# Stepwise replacements in a minibinder against a bacterial pleckstrin homology domain protein

The target was a bacterial protein containing a pleckstrin homology domain, and the starting binder was a helical minibinder of 75 residues.

Target sequence: MANLFNGLLGNYSEVSPAELKSQYGMYLMPDEKIEMGFKLIRDSFIITDERIILIDHQGVTGKKTRVASISLESIYEVTMETAGTGFDDSEITIHYIQSPYFKSNNVQVSSYKFEFGKKFNVQPIYVALLTLAHQNHKRLNA

Starting binder: DDDDEEEELEQNQLLLFAILLYLVKNAEHKREYRRLRERFRRLRKDPGATKEERRRVFRKIQKATAEALKEIQKQ

Modelled complex:
Amino acid sequence: MANLFNGLLGNYSEVSPAELKSQYGMYLMPDEKIEMGFKLIRDSFIITDERIILIDHQGVTGKKTRVASISLESIYEVTMETAGTGFDDSEITIHYIQSPYFKSNNVQVSSYKFEFGKKFNVQPIYVALLTLAHQNHKRLNA
Amino acid sequence: DDDDEEEELEQNQLLLFAILLYLVKNAEHKREYRRLRERFRRLRKDPGATKEERRRVFRKIQKATAEALKEIQKQ
């Protein structure tokens, strides 16, 4: 998935849950609630009460659709990176468990990187995601 | 320009609020936060809304964000 959050605060438009449900509701689980989403020209990023949904329209015409899912409960680590001078974009990377067995010795993990414009303080977002990852870590080891 | 920057700040705040909303356990507080977010979302898209009215509700979102963070830390 391309870094859809690069320029999120400049090129993306927040979209209402109702509009997102109208367009993407067929990809939701029963009773799943959309909390927020963003649309660029071909791609969408949606946060629900269960997961992050990454929707990417591929191919020459954009008619091939890829739908990927990152469970909020699977996020276990978050990293933040800023440019050394303060003039470049900031990045947050979430790390999540991809395999079906979270307590296995052989878990598969993956990551997704969000890039933010230089005018935004990403630190509160990092702390919120770190809090989520910490709660998930405690639950998985309980 | 300035309107684009303000829109970007609003979107960043809404993203933060969405993450925090997931973390809040109290169902009544979740509903209150959702109602405030929807009020703000309506103002962002209302051509009749003044910038001052939109900014006033945005400041309420910022305050609610801070309260949510405190609540989450106590859970």
């Amino acid at each position: 998935m391309a870094n859809l959050f690069n320029g999120l605060l400049g090129n993306y438009s927040e979209v209402s849950p109702a509009e997102l449900k109208s367009q993407y509701g067929m990809y939701l689980m029963p009773d799943e609630k959309i909390e927020m989403g963003f649309k660029l020209i071909r791609d969408s990023f949606i946060i629900t009460d269960e997961r992050i949904i990454l929707i990417d329209h591929q191919g020459v015409t954009g008619k091939k659709t890829r739908v990927a899912s990152i469970s909020l409960e699977s996020i276990y680590e978050v990293t933040m990176e800023t440019a050394g001078t303060g003039f470049d974009d900031s990045e947050i990377t979430i790390h999540y468990i991809q395999s079906p067995y979270f307590k296995s010795n052989n878990v598969q993990v993956s990551s997704y990187k969000f890039e933010f414009g230089k005018k935004f303080n990403v630190q509160p977002i990092y702390v919120a995601l770190l809090t989520l990852a910490h709660q998930n870590h405690k639950r998985l080891n309980a | 320009d300035d309107d684009d920057e303000e829109e970007e700040l609003e979107q960043n705040q809404l993203l933060l609020f969405a993450i925090l909303l997931y973390l809040v356990k109290n169902a009544e507080h979740k509903r209150e936060y959702r109602r405030l977010r929807e009020r703000f979302r309506r103002l962002r898209k209302d051509p009749g809304a003044t910038k001052e009215e939109r900014r006033r509700v945005f400041r309420k979102i910022q305050k609610a964000t801070a309260e949510a963070l405190k609540e989450i830390q106590k859970q």

The site on the target combined strand residues (Met36, Phe38, Phe116), a loop (Lys119 to Asn121) and a helical face running from Pro124 to Gln135, with acidic Glu14, Glu35 and Asp49 at its margins. The binder's first helix lay against the largely nonpolar part, while its second presented arginines to target Glu14 and Glu35.

Nothing was measured in a laboratory: all structures and outcomes were computational predictions. Each step made replacements in the binder and was compared with the reference, the best design up to that point.

## Step 1: Gln11Glu + Leu23Ser

Binder Gln11 had hydrogen-bonded to the backbone of target Tyr12 and touched Phe38, while Leu23 had rested against target Thr131 and Leu132. The pair underperformed in silico and was dropped. Glu11 lay against target Glu14, and Ser23 only grazed Leu132 and Gln135. Adjacent acids or lost nonpolar bulk could each have been responsible.

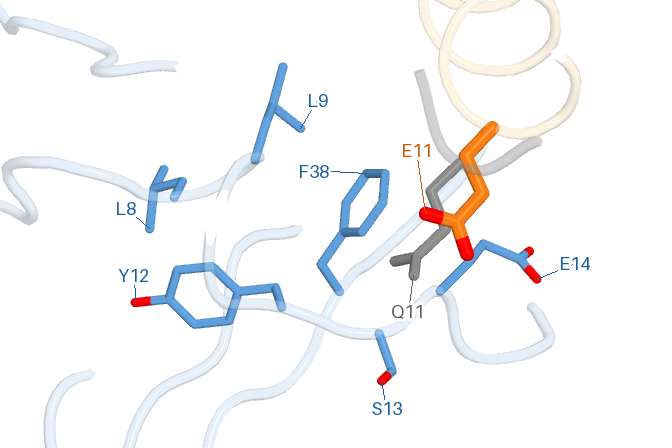
Gln11Glu near target Tyr12, Glu14 and Phe38, with the old side chain gray, the new one orange and target residues blue. The close-ups each come from a single predicted structure, whose polar contacts are dashed; the discussion ignores those that don't recur across predictions.

## Step 2: Tyr22Arg

Binder Tyr22 had sat against target Asp49, Leu72 and Leu132. Arginine was predicted to weaken binding and was not kept. It formed a salt bridge with target Glu73, hydrogen-bonded to the Asp49 backbone and still touched Leu72, but no longer met Leu132. The polar gains probably did not repay the loss of an aromatic ring covering the leucines.

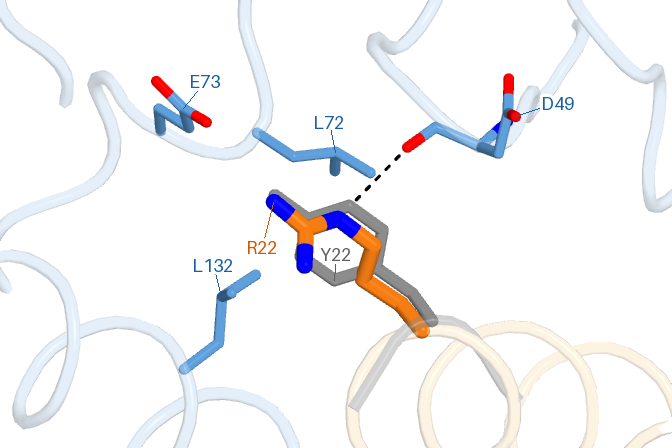
Tyr22Arg with target Asp49, Leu72, Glu73 and Leu132.

## Step 3: Glu38Thr + Arg41Lys

In the binder's second helix, Glu38 had brushed target Pro17. Arg41 had lain against target Glu14 and Pro17, with a salt bridge to Glu14 and a hydrogen bond to the Glu35 backbone. The combination was predicted to be deleterious and was discarded. Thr38 made no lasting contact, and Lys41 kept both polar interactions but lost the packing. The slimmer lysine may have covered too little surface, although its effect was not isolated.

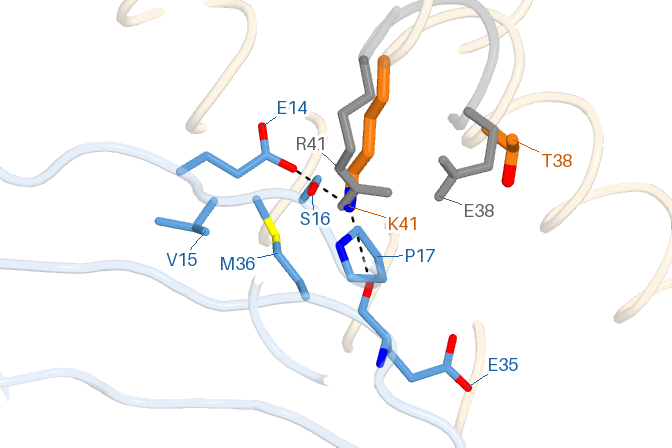
Arg41Lys and Glu38Thr near target Glu14, Pro17 and Glu35.

## Step 4: Glu8Gln + Leu14His

Binder Glu8 had touched target Gly10 and Phe120, and Leu14 had touched target Glu14 and Met36. This variant underperformed badly in silico and was set aside. It could not be placed reliably on the target, so there were no new contacts to interpret. A polar histidine beside Met36 was one plausible cause, but the glutamine could not be excluded.

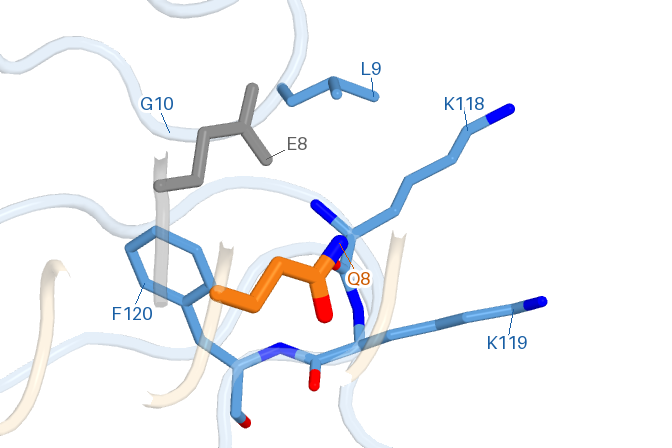
Glu8Gln near target Gly10, Lys119 and Phe120.

## Step 5: Asp4Glu + Leu23Met

Binder Asp4 had made no persistent contact, whereas Leu23 had met target Thr131 and Leu132. Together the replacements were predicted to strengthen binding, and this design became the reference. Glu4 remained uninvolved, while Met23 kept the leucine's partners and also reached target Gln135. Methionine's longer, flexible side chain offered the likelier explanation, though neither replacement was tried alone.

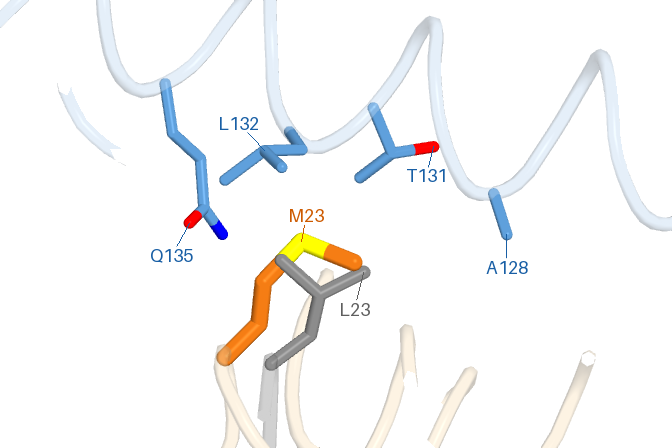
Leu23Met with target Thr131, Leu132 and Gln135.

## Step 6: Tyr22Arg

In the new reference, binder Tyr22 still lay against target Asp49, Leu72 and Leu132. Arginine was predicted to be strongly deleterious and was rejected. It again paired with target Glu73 and gave up Leu132, while binder Leu15 lost target Met36 and Ile125. Removing the ring may have disturbed packing further along the helix.

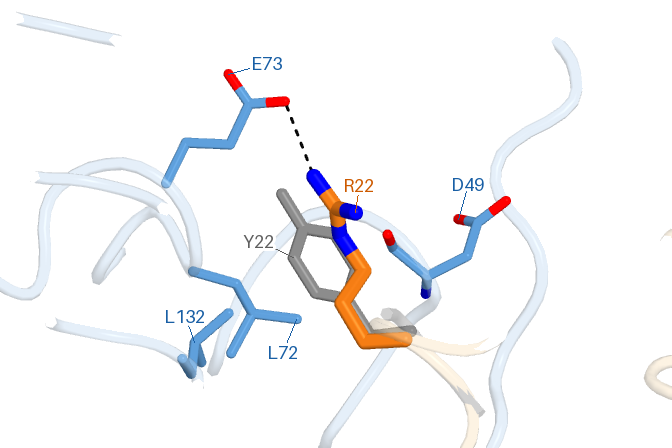
Tyr22Arg among target Asp49, Leu72, Glu73 and Leu132.

## Step 7: Asp1Ser + Tyr22Arg

Binder Asp1 had no regular partner on the target, and Tyr22 had its usual contacts with target Asp49, Leu72 and Leu132. The variant underperformed the reference in silico and was dropped. Ser1 stayed uninvolved, and Arg22 once more traded Leu132 for the Glu73 salt bridge, making it the likely liability. The contacts did not explain why the penalty was smaller than in step 6.

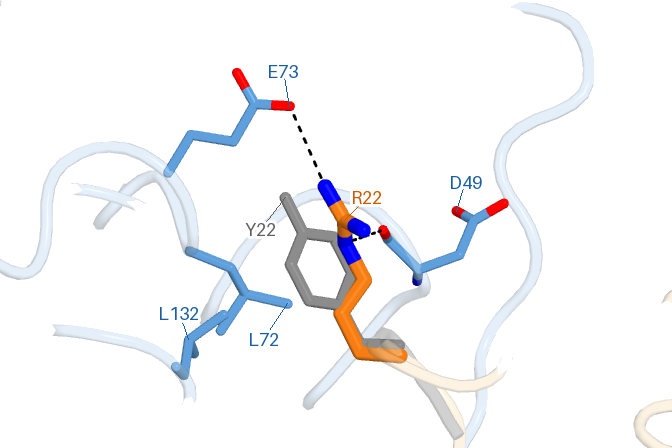
Tyr22Arg beside target Asp49, Leu72, Glu73 and Leu132.

## Step 8: Gln11Glu + Met23Ser

Binder Gln11 had leaned on target Glu14, and Met23 had spanned target Thr131, Leu132 and Gln135. Predicted binding weakened sharply, and neither replacement was kept. Glu11 touched target Phe38, while Ser23 hardly reached Leu132 and Gln135. Binder Ile72 gained contacts with target Thr131 and Gln135, apparently without making up for the missing methionine or the added charge.

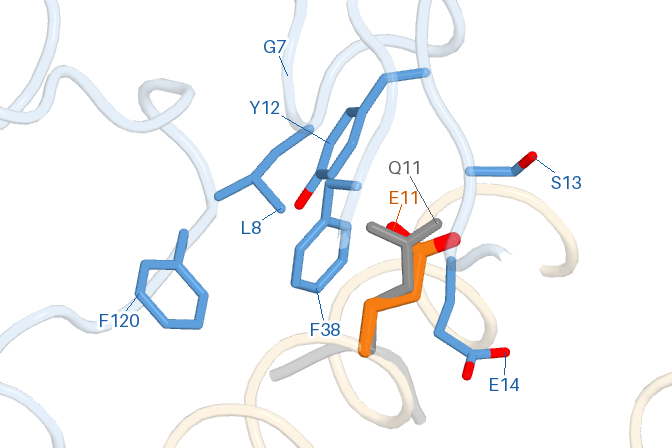
Gln11Glu near target Tyr12, Glu14, Phe38 and Phe120.

## Step 9: Gln11Ala + Arg34His

Binder Gln11 had touched target Glu14. Arg34 had formed a salt bridge with target Glu35 while lying against the like-charged Lys33. The pair was predicted to be highly deleterious and was discarded. No dependable binding arrangement emerged. A shorter, mostly uncharged histidine would be expected to lose the salt bridge, and alanine offers little surface, but their shares remained unknown.

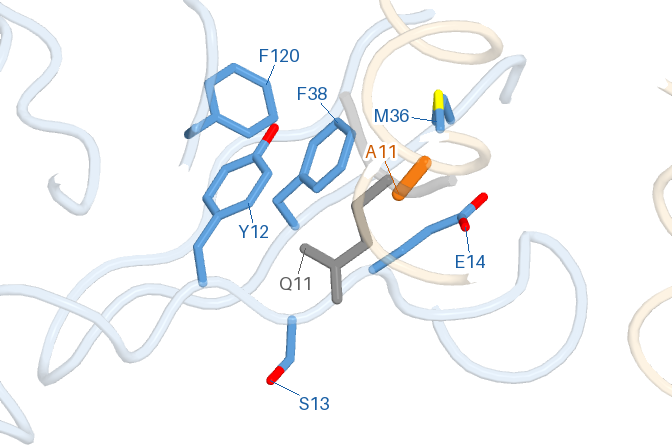
Gln11Ala near target Glu14, Met36 and Phe38.

## Step 10: Leu69Lys

Leu69, in the binder's third helix, had not consistently touched the target. Lysine was predicted to be neutral, and the reference stood. The new side chain found no partner either, which probably explained why even an added charge made little difference.

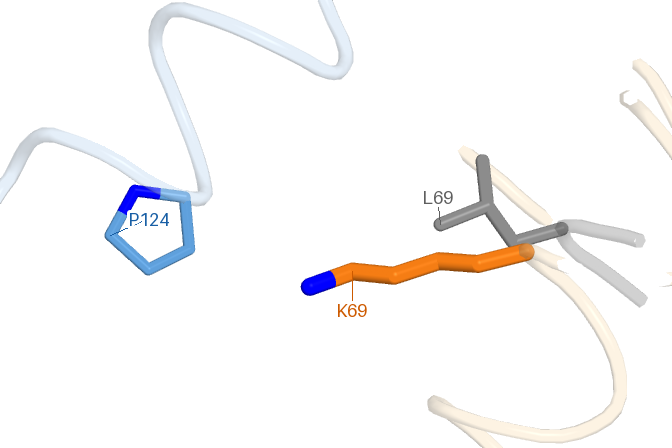
Leu69Lys with target Pro124.

## Step 11: Glu8Ile

In the reference, binder Glu8 had only skimmed target Phe120. The isoleucine variant outperformed it in silico and became the new reference. Ile8 nestled against target Lys119 and Phe120. Binder Leu15 also gained Phe120 and Ile19 gained Ile125, although Gln11 lost target Glu14. A nonpolar side chain probably suited the phenyl ring and the lysine's hydrocarbon stem better than a carboxylate had.

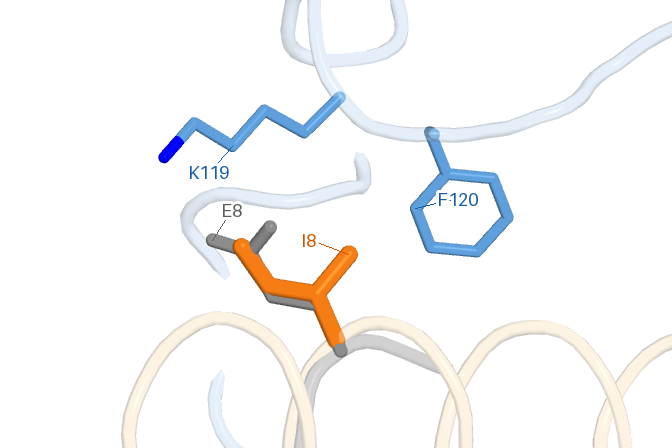
Glu8Ile with target Lys119 and Phe120.

## Step 12: Ile19Asp

Binder Ile19 had sat among target Ile125, Ala128 and Leu129. Aspartate was predicted to weaken binding greatly and was rejected. The binder adopted a different pose, in which Asp19 touched and hydrogen-bonded to target Tyr12. Burying a charge in the original nonpolar patch was probably too costly for that arrangement to survive.

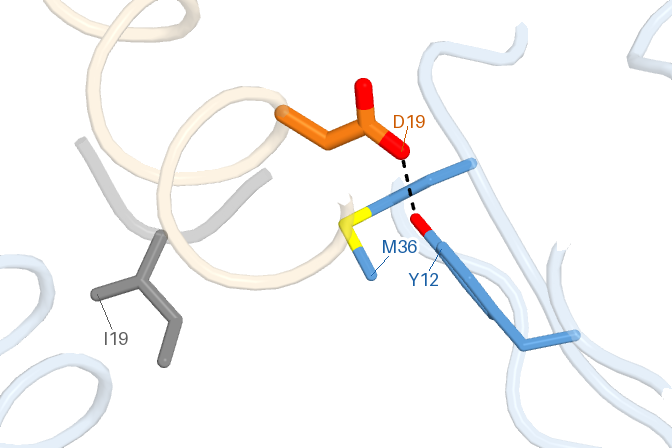
Ile19Asp with target Tyr12 and Met36, the old binder superimposed on the new pose.

## Step 13: Asn12Gln

Binder Asn12 had contacted target Phe120 and Asn121 and hydrogen-bonded to the Asn121 backbone. The replacement was predicted to be neutral and was not adopted. Gln12 reproduced these interactions, though binder Leu15 lost target Phe120. The site seemed to accept an amide of either length.

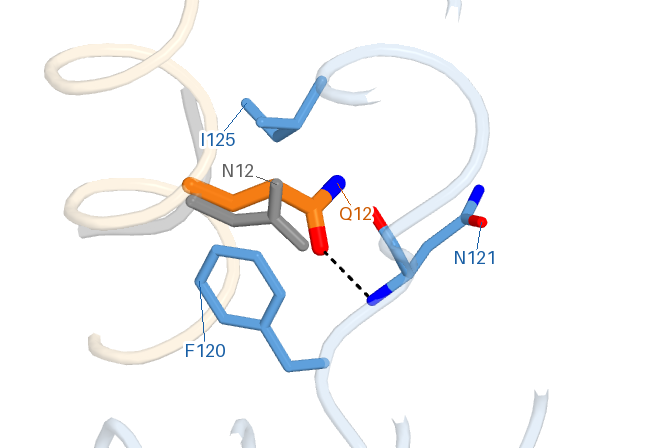
Asn12Gln with target Phe120, Asn121 and Ile125.

## Step 14: Gln11Leu

By this point binder Gln11 had only glancing contact with target Tyr12, Glu14, Met36, Phe38 and Phe120. Leucine left predicted binding essentially unchanged, so glutamine stayed. Leu11 made firmer contact with target Glu14 and Phe120. In these mixed surroundings, a gain beside the ring may have been offset by crowding an acid with a nonpolar group.

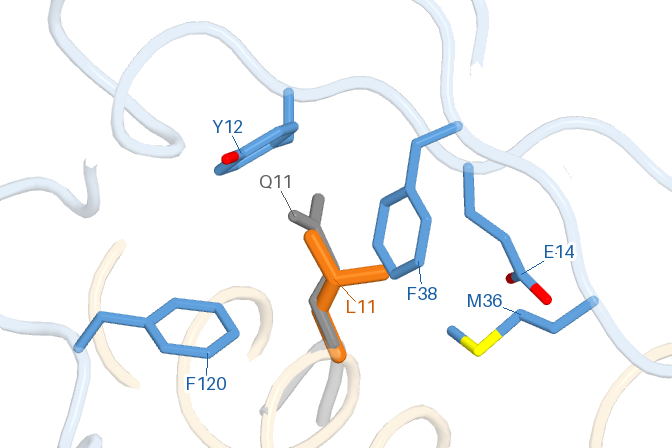
Gln11Leu near target Glu14, Phe38 and Phe120.

## Step 15: Tyr22Arg

With Ile8 in place, binder Tyr22 had still bridged target Asp49, Leu72 and Leu132. The arginine variant underperformed by a wide margin in silico and was dropped. The Glu73 salt bridge returned and Leu132 was again lost. Binder Ile8 also lost target Lys119 and Phe120, and Asn12 lost its hydrogen bond, suggesting that the tyrosine helped seat the whole helix.

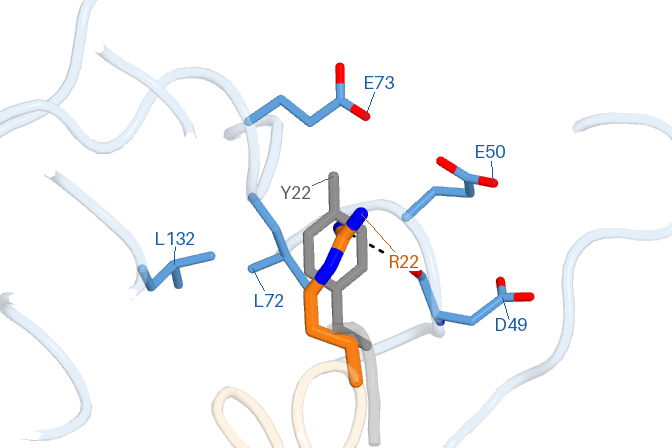
Tyr22Arg near target Asp49, Leu72, Glu73 and Leu132.

## Step 16: Leu15Ile

Binder Leu15 had been surrounded by target Met36, Phe38, Phe120 and Ile125. Its isomer was predicted to be deleterious and was not kept. The pose shifted, bringing Ile15 against target Leu9, Phe38, Phe45, Ile47 and Phe114, while binder Ile8 and Asn12 lost target Phe120. Since the two side chains are similarly nonpolar, isoleucine's branching close to the backbone was the probable misfit.

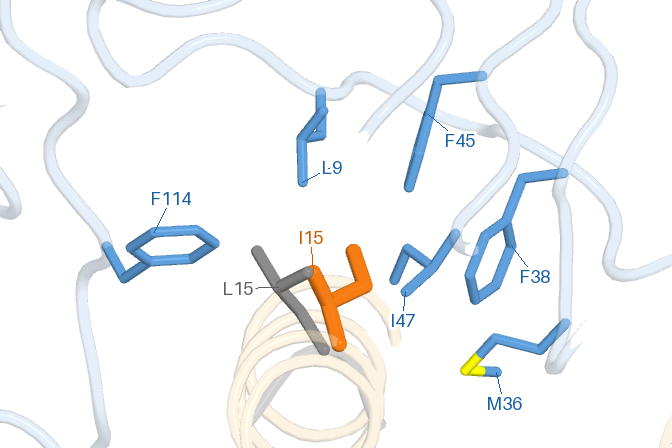
Leu15Ile with target Phe38, Phe45, Ile47 and Phe114, the old binder superimposed on the new pose.

## Step 17: Met23Ser

Binder Met23 had covered target Thr131, Leu132 and Gln135. Serine alone was predicted to weaken binding severely and was rejected. Ser23 hydrogen-bonded to Gln135 but lost the packing, while binder Leu15 and Ile19 lost target Phe120 and Ile125, respectively. The position appeared to need nonpolar bulk, and the serine could have accounted for the declines in steps 1 and 8.

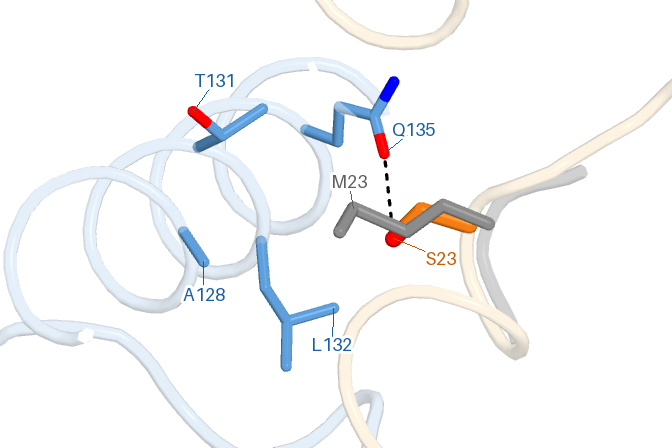
Met23Ser with target Thr131, Leu132 and Gln135.

## Step 18: Glu38Trp + Arg41Tyr

Binder Glu38 had grazed target Pro17, while Arg41 had touched Pro17, formed a salt bridge with Glu14 and hydrogen-bonded to the Glu35 backbone. The pair was predicted to be neutral and was not carried forward. Trp38 found no lasting partner. Tyr41 hydrogen-bonded to target Glu14 and lay against Glu14, Ser16 and Pro17. Taken with step 3, this suggested that covering Pro17 might matter more than positive charge, though position 38 changed both times.

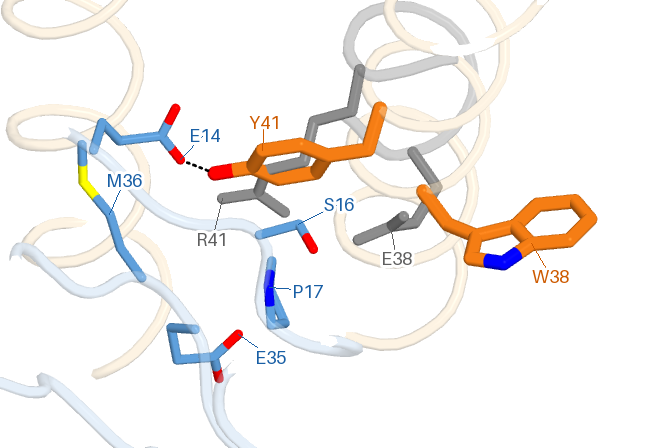
Arg41Tyr and Glu38Trp near target Glu14, Ser16 and Pro17.

## The final design

The best design was the reference from step 11, carrying Asp4Glu + Glu8Ile + Leu23Met. It far outperformed the starting binder in silico, and its interface was predicted with confidence.

Final binder: DDDEEEEILEQNQLLLFAILLYMVKNAEHKREYRRLRERFRRLRKDPGATKEERRRVFRKIQKATAEALKEIQKQ

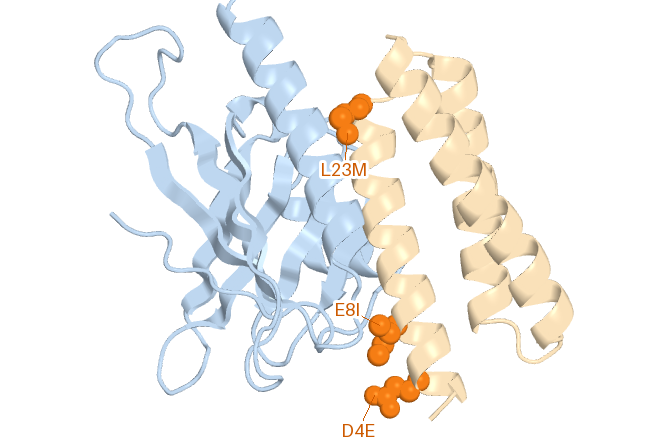
The final complex, with the target pale blue, the binder pale orange and side chains differing from the start as orange spheres.

## What the predictions favored for this target

The predictions favored a nonpolar stripe along the binder's first helix: isoleucine at 8 against target Lys119 and Phe120, leucine at 15 among Met36, Phe38, Phe120 and Ile125, and isoleucine at 19 against Ile125, Ala128 and Leu129. The stripe continued with tyrosine at 22 over target Leu72 and Leu132, and a long nonpolar residue such as methionine at 23, reaching Gln135. Binder Leu14, Leu16, Ala18 and Leu20 added packing but were never varied alone.

Polar contacts framed this stripe. Either amide at binder position 12 reached the backbone of target Asn121, Glu5 paired with target Lys119, and the second helix's arginines paired with target Glu14 and Glu35. At 41, arginine or tyrosine appeared acceptable, while 11 tolerated leucine and 69 tolerated lysine.

The predictions argued against aspartate at 19, arginine at 22, serine at 23 and even isoleucine at 15. Histidine at 14 or 34 and lysine at 41 were suspect only as members of pairs. Wherever a replacement traded the stripe's nonpolar packing for a hydrogen bond or salt bridge, predicted binding weakened.